# A helical minibinder for a fasciclin protein

The target was Beta-Ig-H3/fasciclin from Chroococcidiopsis thermalis, and the sequence used may represent a single domain of it. The site spanned neighboring helices and the loops and strands beside them, mixing exposed hydrophobic side chains with charged ones.

Target sequence: MGRNSNVSQTTPNTQTPQTSGTTAANNLVAVATSNQSFSTLTSLLKATGLAESLQKRGPYTVFAPTNEAFAALPQGILKKLQQPENSEVLMQILMYHLVPGQQTAKQLSAGELETLADRPVNIQIDPNGNQISVNDARVIQSNIQASNGIIHAVNEVLLPPNLDLSQLQ

The starting binder had 72 residues in three helices: LDEFEEKIRKLSPEQKERFKKKIRKMDRFYRKFIRHQRKRHPGSGGDEDEDEEELERMWKKRQERYLKLLEQ

Predicted structure:
């Protein structure tokens, strides 16, 4: 039995969360940076300049691809996205993972969800509400809390519709 | 100097010209990004206006660094 109010939290054991300041105070970028599974994502957010806004503004919901999700991109695509001449495309891709507002897994609704890339993602939720898909990607770890939003890890990179990766330099 | 800025410095002249055009597109996307927050919080107070101004200043400094690297 975690703590006395374990039913509503993911906090550690029973004692008061007086040690909570570090995790609860960590913004989206700090939380993602502390998790090795998101090291590619955080590097790309810093390279494009989006990290500064994610540190200061919010709340946001972030569909965060893991390193494995980036590795699943077609061969050579990640390397091309890391080149400066493709930074505009990379920025569009990253913004497609960002949703204004904080939405827990239970708060997500099936259907279109607007992103900061001005193109929606499509949310699908199985009948039991236990599996959430964002376009073709699956949420593999939900409700990672930050001070200015929430992160849901996904197993594939979300690509905006009409984006043609064959045009990458 | 971070890894991304080193890549900018090493671009060929043709690549530098292509990236310079991309900087303008990136600027448009970034401005839409910070304006989305304004629509969500109209009149939310001076703190969000100060954050937007600071983000714009940080973005402009980043663009100035990129342009300087492209002139080398």
């Amino acid at each position: 039995m975690g703590r006395n109010s374990n039913v509503s939290q993911t906090t550690p054991n029973t004692q008061t969360p007086q040690t909570s300041g570090t995790t609860a105070a960590n913004n989206l970028v700090a939380v993602a940076t502390s998790n090795q599974s998101f090291s590619t994502l955080t590097s790309l957010l810093k390279a494009t300049g989006l990290a500064e806004s994610l540190q200061k503004r919010g709340p946001y919901t972030v569909f965060a691809p893991t390193n494995e999700a980036f590795a699943a991109l077609p061969q050579g695509i990640l390397k091309k996205l890391q080149q400066p001449e493709n930074s505009e495309v990379l920025m569009q891709i990253l913004m497609y993972h960002l949703v204004p507002g904080q939405q827990t897994a239970k708060q997500l609704s099936a259907g279109e969800l607007e992103t900061l890339a001005d193109r929606p993602v499509n949310i699908q939720i199985d009948p039991n509400g236990n599996q959430i898909s964002v376009n073709d990607a699956r949420v593999i770890q939900s409700n990672i809390q930050a001070s200015n939003g929430i992160i849901h890890a996904v197993n594939e990179v979300l690509l905006p519709p009409n984006l043609d990766l064959s045009q990458l330099q | 100097l971070d890894e991304f800025e080193e890549k900018i410095r090493k671009l060929s002249p043709e690549q530098k010209e292509r990236f310079k055009k991309k900087i303008r597109k990136m600027d448009r996307f970034y401005r839409k990004f910070i304006r989305h927050q304004r629509k969500r919080h109209p009149g939310s107070g001076g703190d969000e206006d100060e954050d937007e101004e600071e983000l714009e200043r940080m973005w402009k400094k980043r663009q100035e660094r990129y342009l300087k690297l492209l002139e080398q």

Nothing was measured in a laboratory: the structures were computed, and each outcome reflects a prediction model's assessment of the interface. Each variant was made from the incumbent, the best design up to that point, and compared with it. Substitutions always refer to the binder.

## Helix 2, from the target's Pro84 loop to its leucine patch

The first variant, Phe19→Tyr/Asp51→Asn, was a far poorer predicted binder. In the starting design, Phe19 on binder helix 2 rested against target Pro84, while Asp51 on helix 3 only grazed target Lys56 and Arg57. The model could not place the variant reliably, so there were no new contacts to inspect. Either the added hydroxyl or the lost charge could have been responsible, and neither substitution was kept.

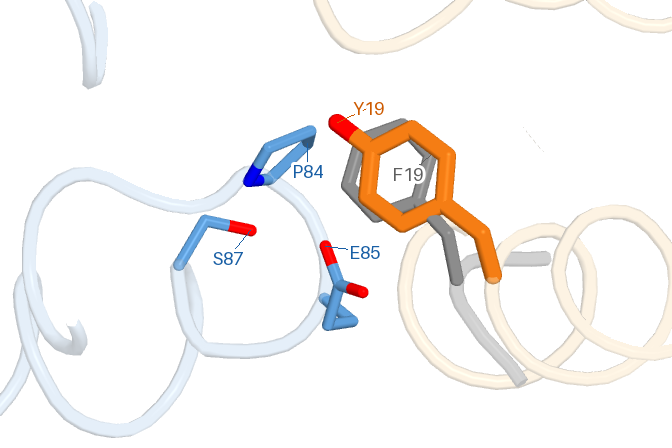
Phe19→Tyr beside target Pro84, Glu85 and Ser87, with the old side chain in gray, the new one in orange and target residues in blue. The close-ups each come from a single predicted structure, whose polar contacts are dashed; a bond that most other predictions lack is treated as absent in the text.

With Phe19→Ile/Glu54→Trp, predicted affinity was much lower. A β-branched side chain replaced the flat ring beside target Pro84, and a bulky indole replaced the helix 3 glutamate that had formed a salt bridge with target Lys56. No dependable binding arrangement emerged, and the two effects could not be separated.

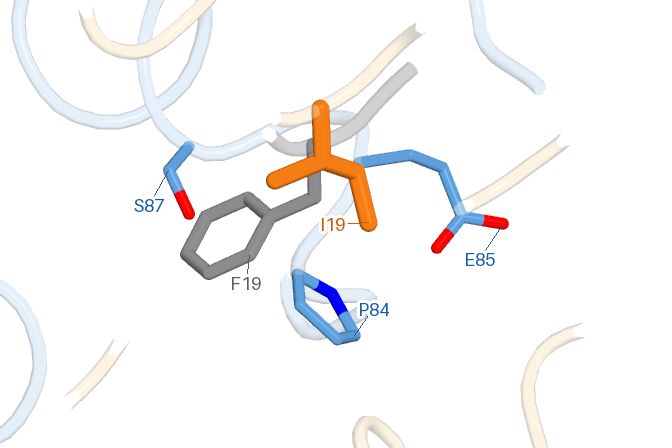
Phe19→Ile beside target Pro84, Glu85 and Ser87.

Phe33→Met was predicted to be neutral. This helix 2 phenylalanine had lain in a largely hydrophobic patch formed by target Leu50, Ser53, Tyr60, Leu98 and Leu116. Methionine still reached Leu50, Ser53 and Leu116, and elsewhere binder Lys22 gained a salt bridge to target Glu88. A flexible nonpolar side chain could apparently stand in for the ring, but the incumbent retained phenylalanine.

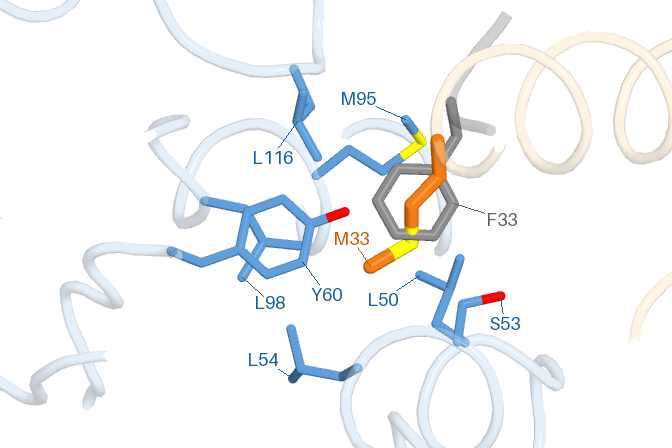
Phe33→Met among target residues including Leu50, Ser53, Tyr60, Leu98 and Leu116.

His36→Met, one turn further along, left predicted affinity about the same and was not adopted. Both side chains leaned on target Leu116, suggesting that this contact did not require histidine's polar ring. Binder Lys25 picked up a salt bridge to target Glu88, while binder Phe33 lost touch with target Tyr60.

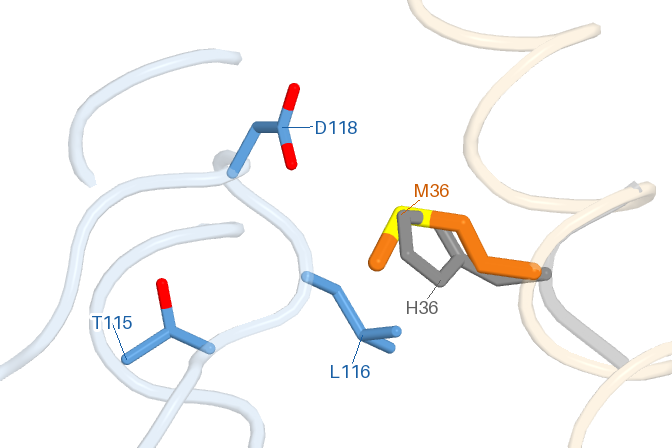
His36→Met near target Thr115, Leu116 and Asp118.

Phe19→Tyr on its own was predicted to be strongly deleterious. Where phenylalanine had packed against target Pro84, tyrosine left the model without a trustworthy complex. This substitution was therefore sufficient to reproduce the first variant's decline. Tyrosine differs only by a hydroxyl, which may have found too little room or no hydrogen-bond partner.

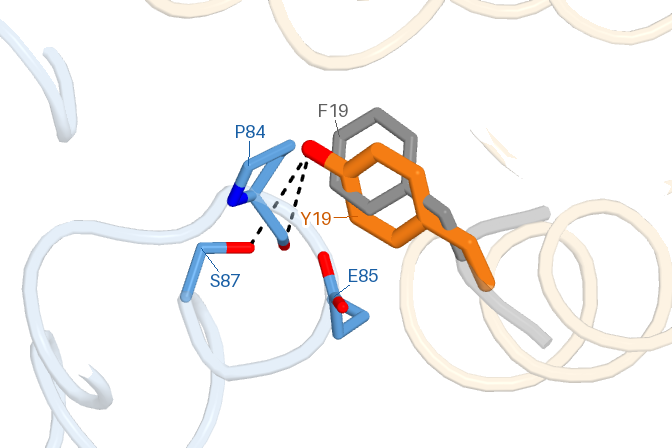
Phe19→Tyr with target Pro84, Glu85 and Ser87.

## Polar contacts around the leucine patch

Arg40→Val/Arg62→Ser was far less likely to bind, by the model. Arg40, at the end of binder helix 2, had lain against target Pro100. Arg62 on helix 3 had hydrogen-bonded to the backbone of target Lys46 and Ala47, covered Gly49 and formed a salt bridge with target Glu52. The variant's placement was uncertain, but serine lacks the reach and charge for that network, a plausible contributor to the loss.

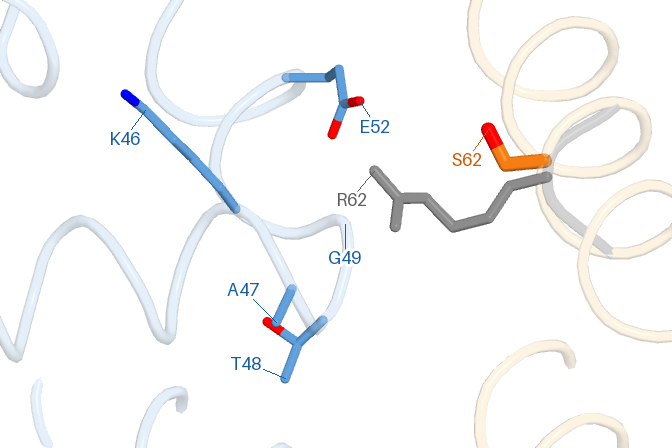
Arg62→Ser, with the variant laid onto the earlier design's pose, near target Lys46, Ala47, Gly49 and Glu52.

Arg18→Ala/Ile34→Asn, both on helix 2, gave a poorer predicted binder. Alanine gave up a marginal contact with target Gln169. Asparagine made a hydrogen bond to target Ser53, where isoleucine had merely brushed target Arg57. Binder Lys25 also gained a salt bridge to target Glu88, but binder Tyr30 came off target Leu50. The new polar contacts may have been poor compensation for lost hydrophobic packing, and asparagine also tends to weaken helices.

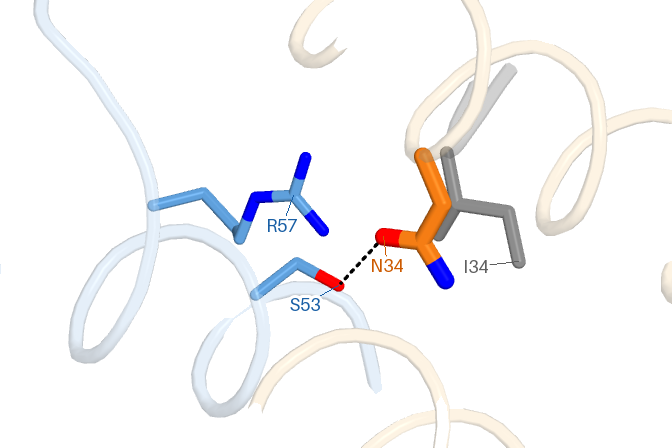
Ile34→Asn beside target Ser53 and Arg57.

For Lys32→Ser/Gln37→Ser, predicted affinity was essentially unchanged, and the starting design remained the incumbent. The salt bridge from binder Lys32 to target Asp118 dwindled to a faint contact. Binder Gln37 had packed against target Arg57 and Tyr60 and bonded to the Gly58 backbone, whereas serine hydrogen-bonded to Arg57 and Tyr60 and stayed against the latter. Either the salt bridge mattered little or the new bonds offset its loss.

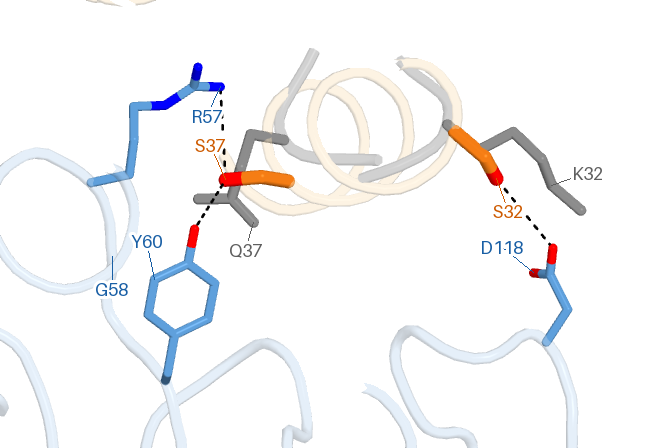
Lys32→Ser/Gln37→Ser with target Arg57, Gly58, Tyr60 and Asp118.

Arg40→Pro/Arg62→Ile was expected to be a much weaker binder, and the model found no convincing way to dock it. Proline could have disturbed the helix end facing target Pro100, while isoleucine could supply neither arginine's hydrogen bonds to the target backbone nor its salt bridge to target Glu52. Because both arginines again changed together, their individual contributions remained unresolved.

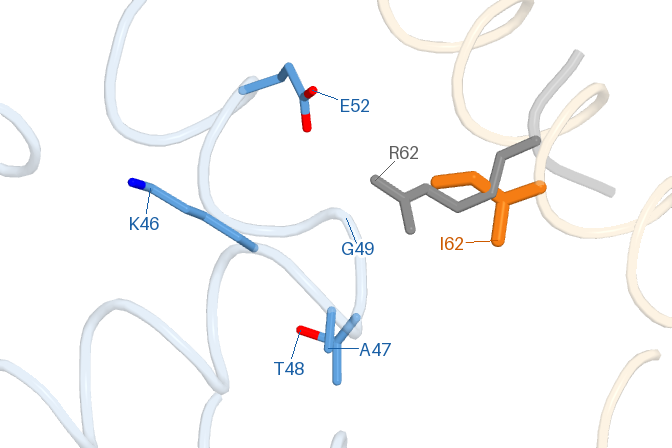
Arg62→Ile near target Lys46, Ala47, Gly49 and Glu52.

Phe4→Tyr/Phe33→Ala lowered predicted affinity sharply. Phe4 on binder helix 1 had contacted target Ala47 and Pro84, and Phe33 had occupied the leucine patch. No reliable complex was obtained. Alanine would cover much less of the patch than the tolerated methionine, though the hydroxyl added at position 4 could also have been costly.

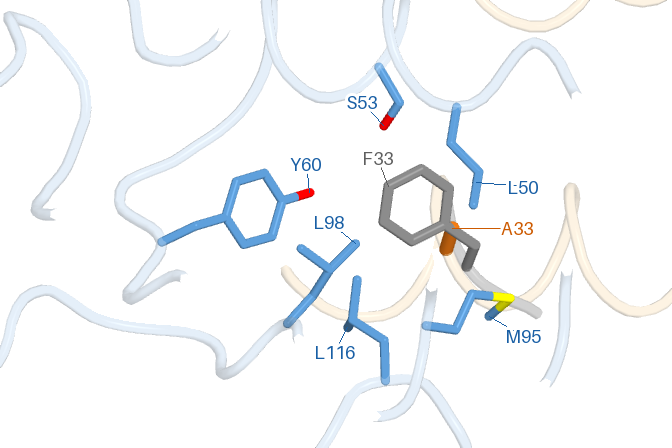
Phe33→Ala among target Leu50, Ser53, Tyr60, Met95, Leu98 and Leu116.

Gln37→Met/Glu48→Tyr was predicted to be highly deleterious. Binder Gln37 had engaged target Arg57, Gly58 and Tyr60, while Glu48 on helix 3 had only skimmed Arg57. The variant had no well-defined position on the target. Unlike glutamine and serine, methionine cannot donate a side-chain hydrogen bond, which offered one explanation; removing a negative charge near Arg57 offered another.

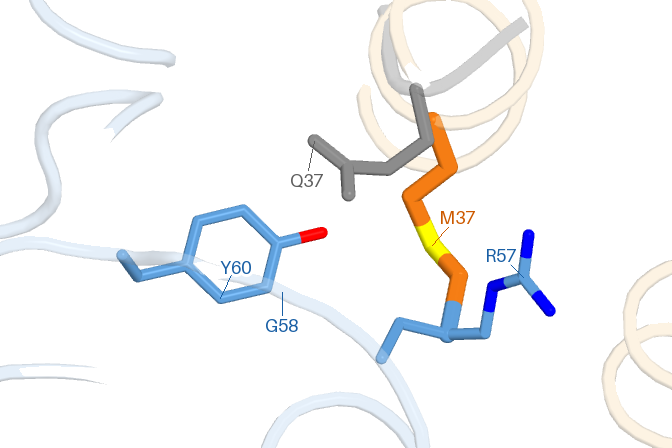
Gln37→Met beside target Arg57, Gly58 and Tyr60.

## The Pro84 loop and the face of helix 3

Lys22→Ser raised predicted affinity and became the incumbent. The helix 2 lysine had lain against target Glu88, whereas serine hydrogen-bonded to that residue's backbone. Binder Tyr30 also gained a hydrogen bond to target Ser53, although binder Phe33 lost contact with target Leu98. A lysine beside a glutamate looks attractive, but a short hydroxyl side chain may have allowed a closer fit to the target's main chain.

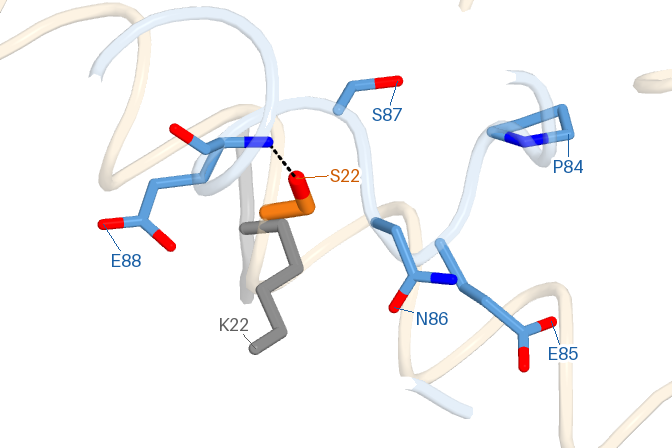
Lys22→Ser alongside target Pro84 through Glu88.

Made on that background, Leu55→Ser/Trp59→Asn was expected to be a weaker binder. On helix 3, Leu55 had nestled among target Glu52, Ser53, Lys56 and Arg57, and Trp59 had met target Met91. Both smaller, polar replacements made only glancing contacts. Binder Phe29 now reached Met91, but binder Tyr30 lost target Leu50. Reduced packing was a likely cause, although it could not be assigned to either substitution alone.

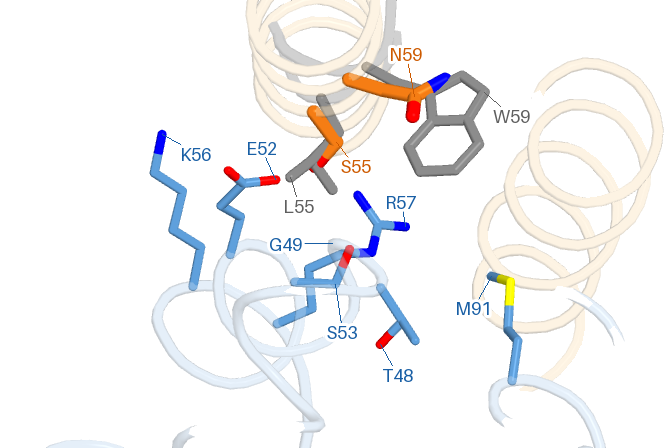
Leu55→Ser/Trp59→Asn with target residues including Glu52, Ser53, Lys56, Arg57 and Met91.

Phe19→Ala/Trp59→Gln produced a better predicted binder, and both substitutions joined Ser22 in the incumbent. Alanine preserved the phenylalanine's contacts with target Pro84 and Glu85. Glutamine exchanged packing against target Met91 for a hydrogen bond to the backbone of target Thr48. Helix 1 engaged more fully, with binder Glu3 bonding to target Ser43 and binder Phe4 reaching target Gln83 and Ser87. Binder Gln15 lost its hydrogen bond to target Glu85, and binder Met26 its contact with target Glu88.

Neither substitution was tested alone. Still, a preference for little bulk at position 19 would fit the tyrosine and isoleucine results, with the caveat that those variants still carried Lys22.

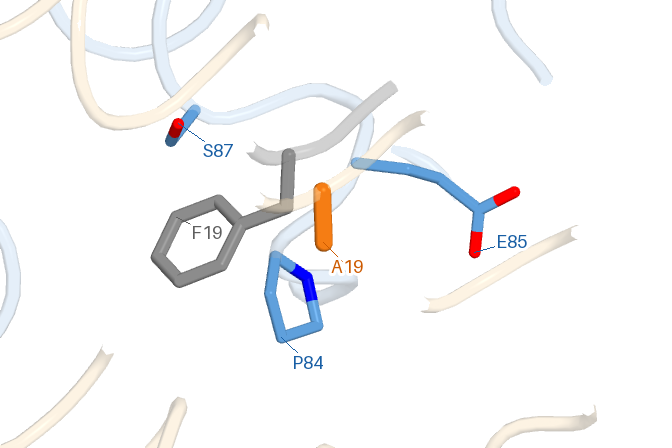
Phe19→Ala beside target Pro84, Glu85 and Ser87.

Phe4→Gln made the design less likely to bind, by the model. In the incumbent, the ring sat among target Ala47, Gln82, Gln83, Pro84, Ser87 and Leu90; glutamine scarcely reached Gln82, Pro84 and Ser87. Binder Ser22 also lost its hydrogen bonds to Ser87, and new contacts from binder Lys7, Leu11 and His36 did not make up the difference. This single substitution suggested that the hollow suited a large nonpolar side chain.

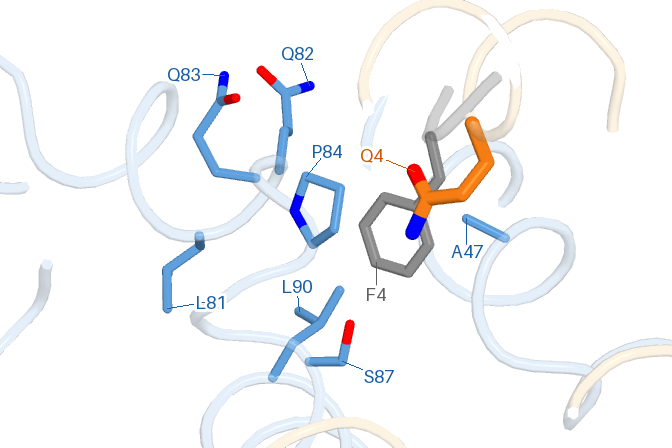
Phe4→Gln among target residues including Ala47, Gln82, Pro84, Ser87 and Leu90.

## The binder's loops and the edges of the site

Predicted affinity was lower for Leu11→Ile/Arg40→Lys. Leu11, in the binder's first loop, had only light contact with target Gln83, Pro84 and Glu85, and isoleucine kept just the last. Neither side chain at position 40 held a persistent target contact in this comparison. Elsewhere, the salt bridge from binder Arg18 to target Glu85 disappeared while binder Phe29 gained packing against target Met91 and Met95. These mixed changes did not clearly explain the result.

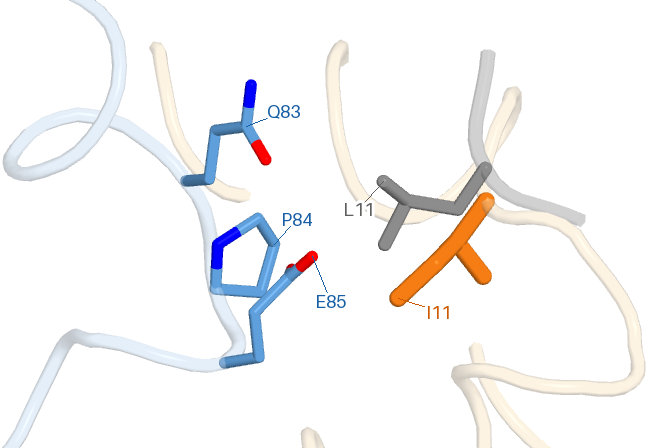
Leu11→Ile near target Gln83, Pro84 and Glu85.

His41→Leu/Glu52→Asp was predicted to be beneficial and was carried forward. In the binder's second loop, histidine had made no lasting contact, but leucine settled against target Arg57, Gly58, Tyr60 and Pro100. On helix 3, binder Asp52 formed a salt bridge with target Arg57, which the longer glutamate had hardly touched. Binder Phe29 and Phe33 gained target Met95 and Leu98 respectively, while some contacts were lost, including binder Leu55 against Arg57. Extra nonpolar burial and a better-placed charge could both have helped.

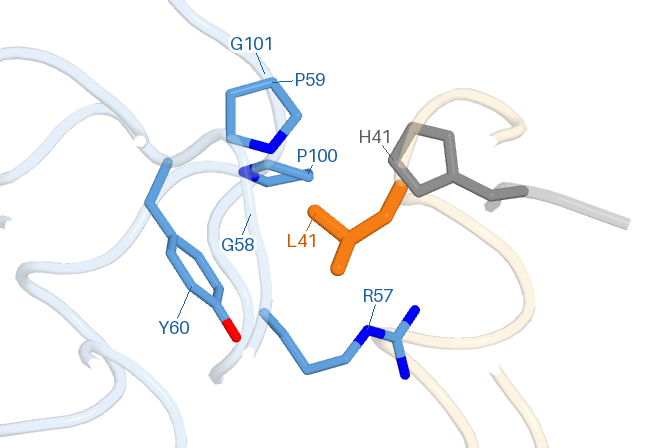
His41→Leu, with the old binder laid onto the new pose, near target Arg57, Gly58, Tyr60 and Pro100.

Glu3→Asp/Arg62→Asn was a far poorer predicted binder. The shorter acid at position 3 lost the hydrogen bond to target Ser43. Asparagine at 62 lost the salt bridge to target Glu52 and only brushed target Ala47, Thr48 and Gly49. Binder Phe33 also withdrew from target Leu50 and Leu98. Every variant lacking Arg62 had thus suffered a large predicted loss, which pointed to that residue's importance, although it was never changed alone.

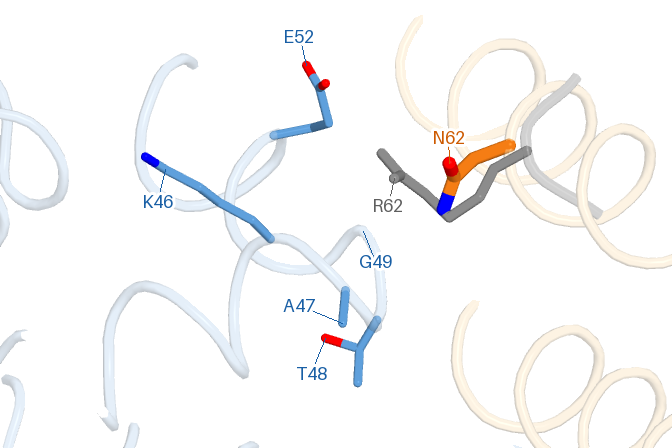
Arg62→Asn near target Lys46, Ala47, Thr48, Gly49 and Glu52.

## The interface as a whole

The best design carried Phe19→Ala/Lys22→Ser/His41→Leu/Glu52→Asp/Trp59→Gln. It was a far better predicted binder than the starting design, and its interface was modelled with confidence.

Final sequence: LDEFEEKIRKLSPEQKERAKKSIRKMDRFYRKFIRHQRKRLPGSGGDEDEDDEELERMQKKRQERYLKLLEQ

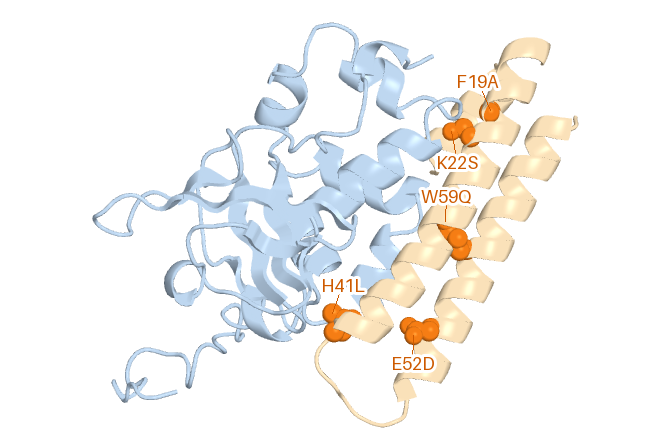
The final complex, with the target in pale blue, the binder in pale orange and side chains that differ from the start as orange spheres.

At the target's Pro84 loop, the predictions favored a large nonpolar residue at binder position 4 together with small ones on helix 2: alanine at 19 and a serine at 22 that could bond to the target backbone. Phe4 and Ser22 had the clearest support, because single substitutions tested them. Across the leucine patch, the model accepted phenylalanine or methionine at binder position 33, and the best design extended that coverage toward target Tyr60 and Pro100 with Leu41. Binder Met26, Phe29 and Tyr30 also packed against the target but were never varied.

On helix 3, the favored combination placed binder Arg62 against target Glu52 and binder Asp52 against target Arg57, with Leu55 for packing and Gln59 for a backbone hydrogen bond. On helix 2, position 37 appeared to suit a hydrogen-bonding side chain. These preferences, like those for Ala19 and Leu41, were inferred from paired substitutions.

The predictions argued most directly against tyrosine at binder position 19 and glutamine at 4. Less directly, they disfavored replacing Arg62, shrinking Phe33 to alanine, and putting small polar residues in place of Ile34 or Leu55.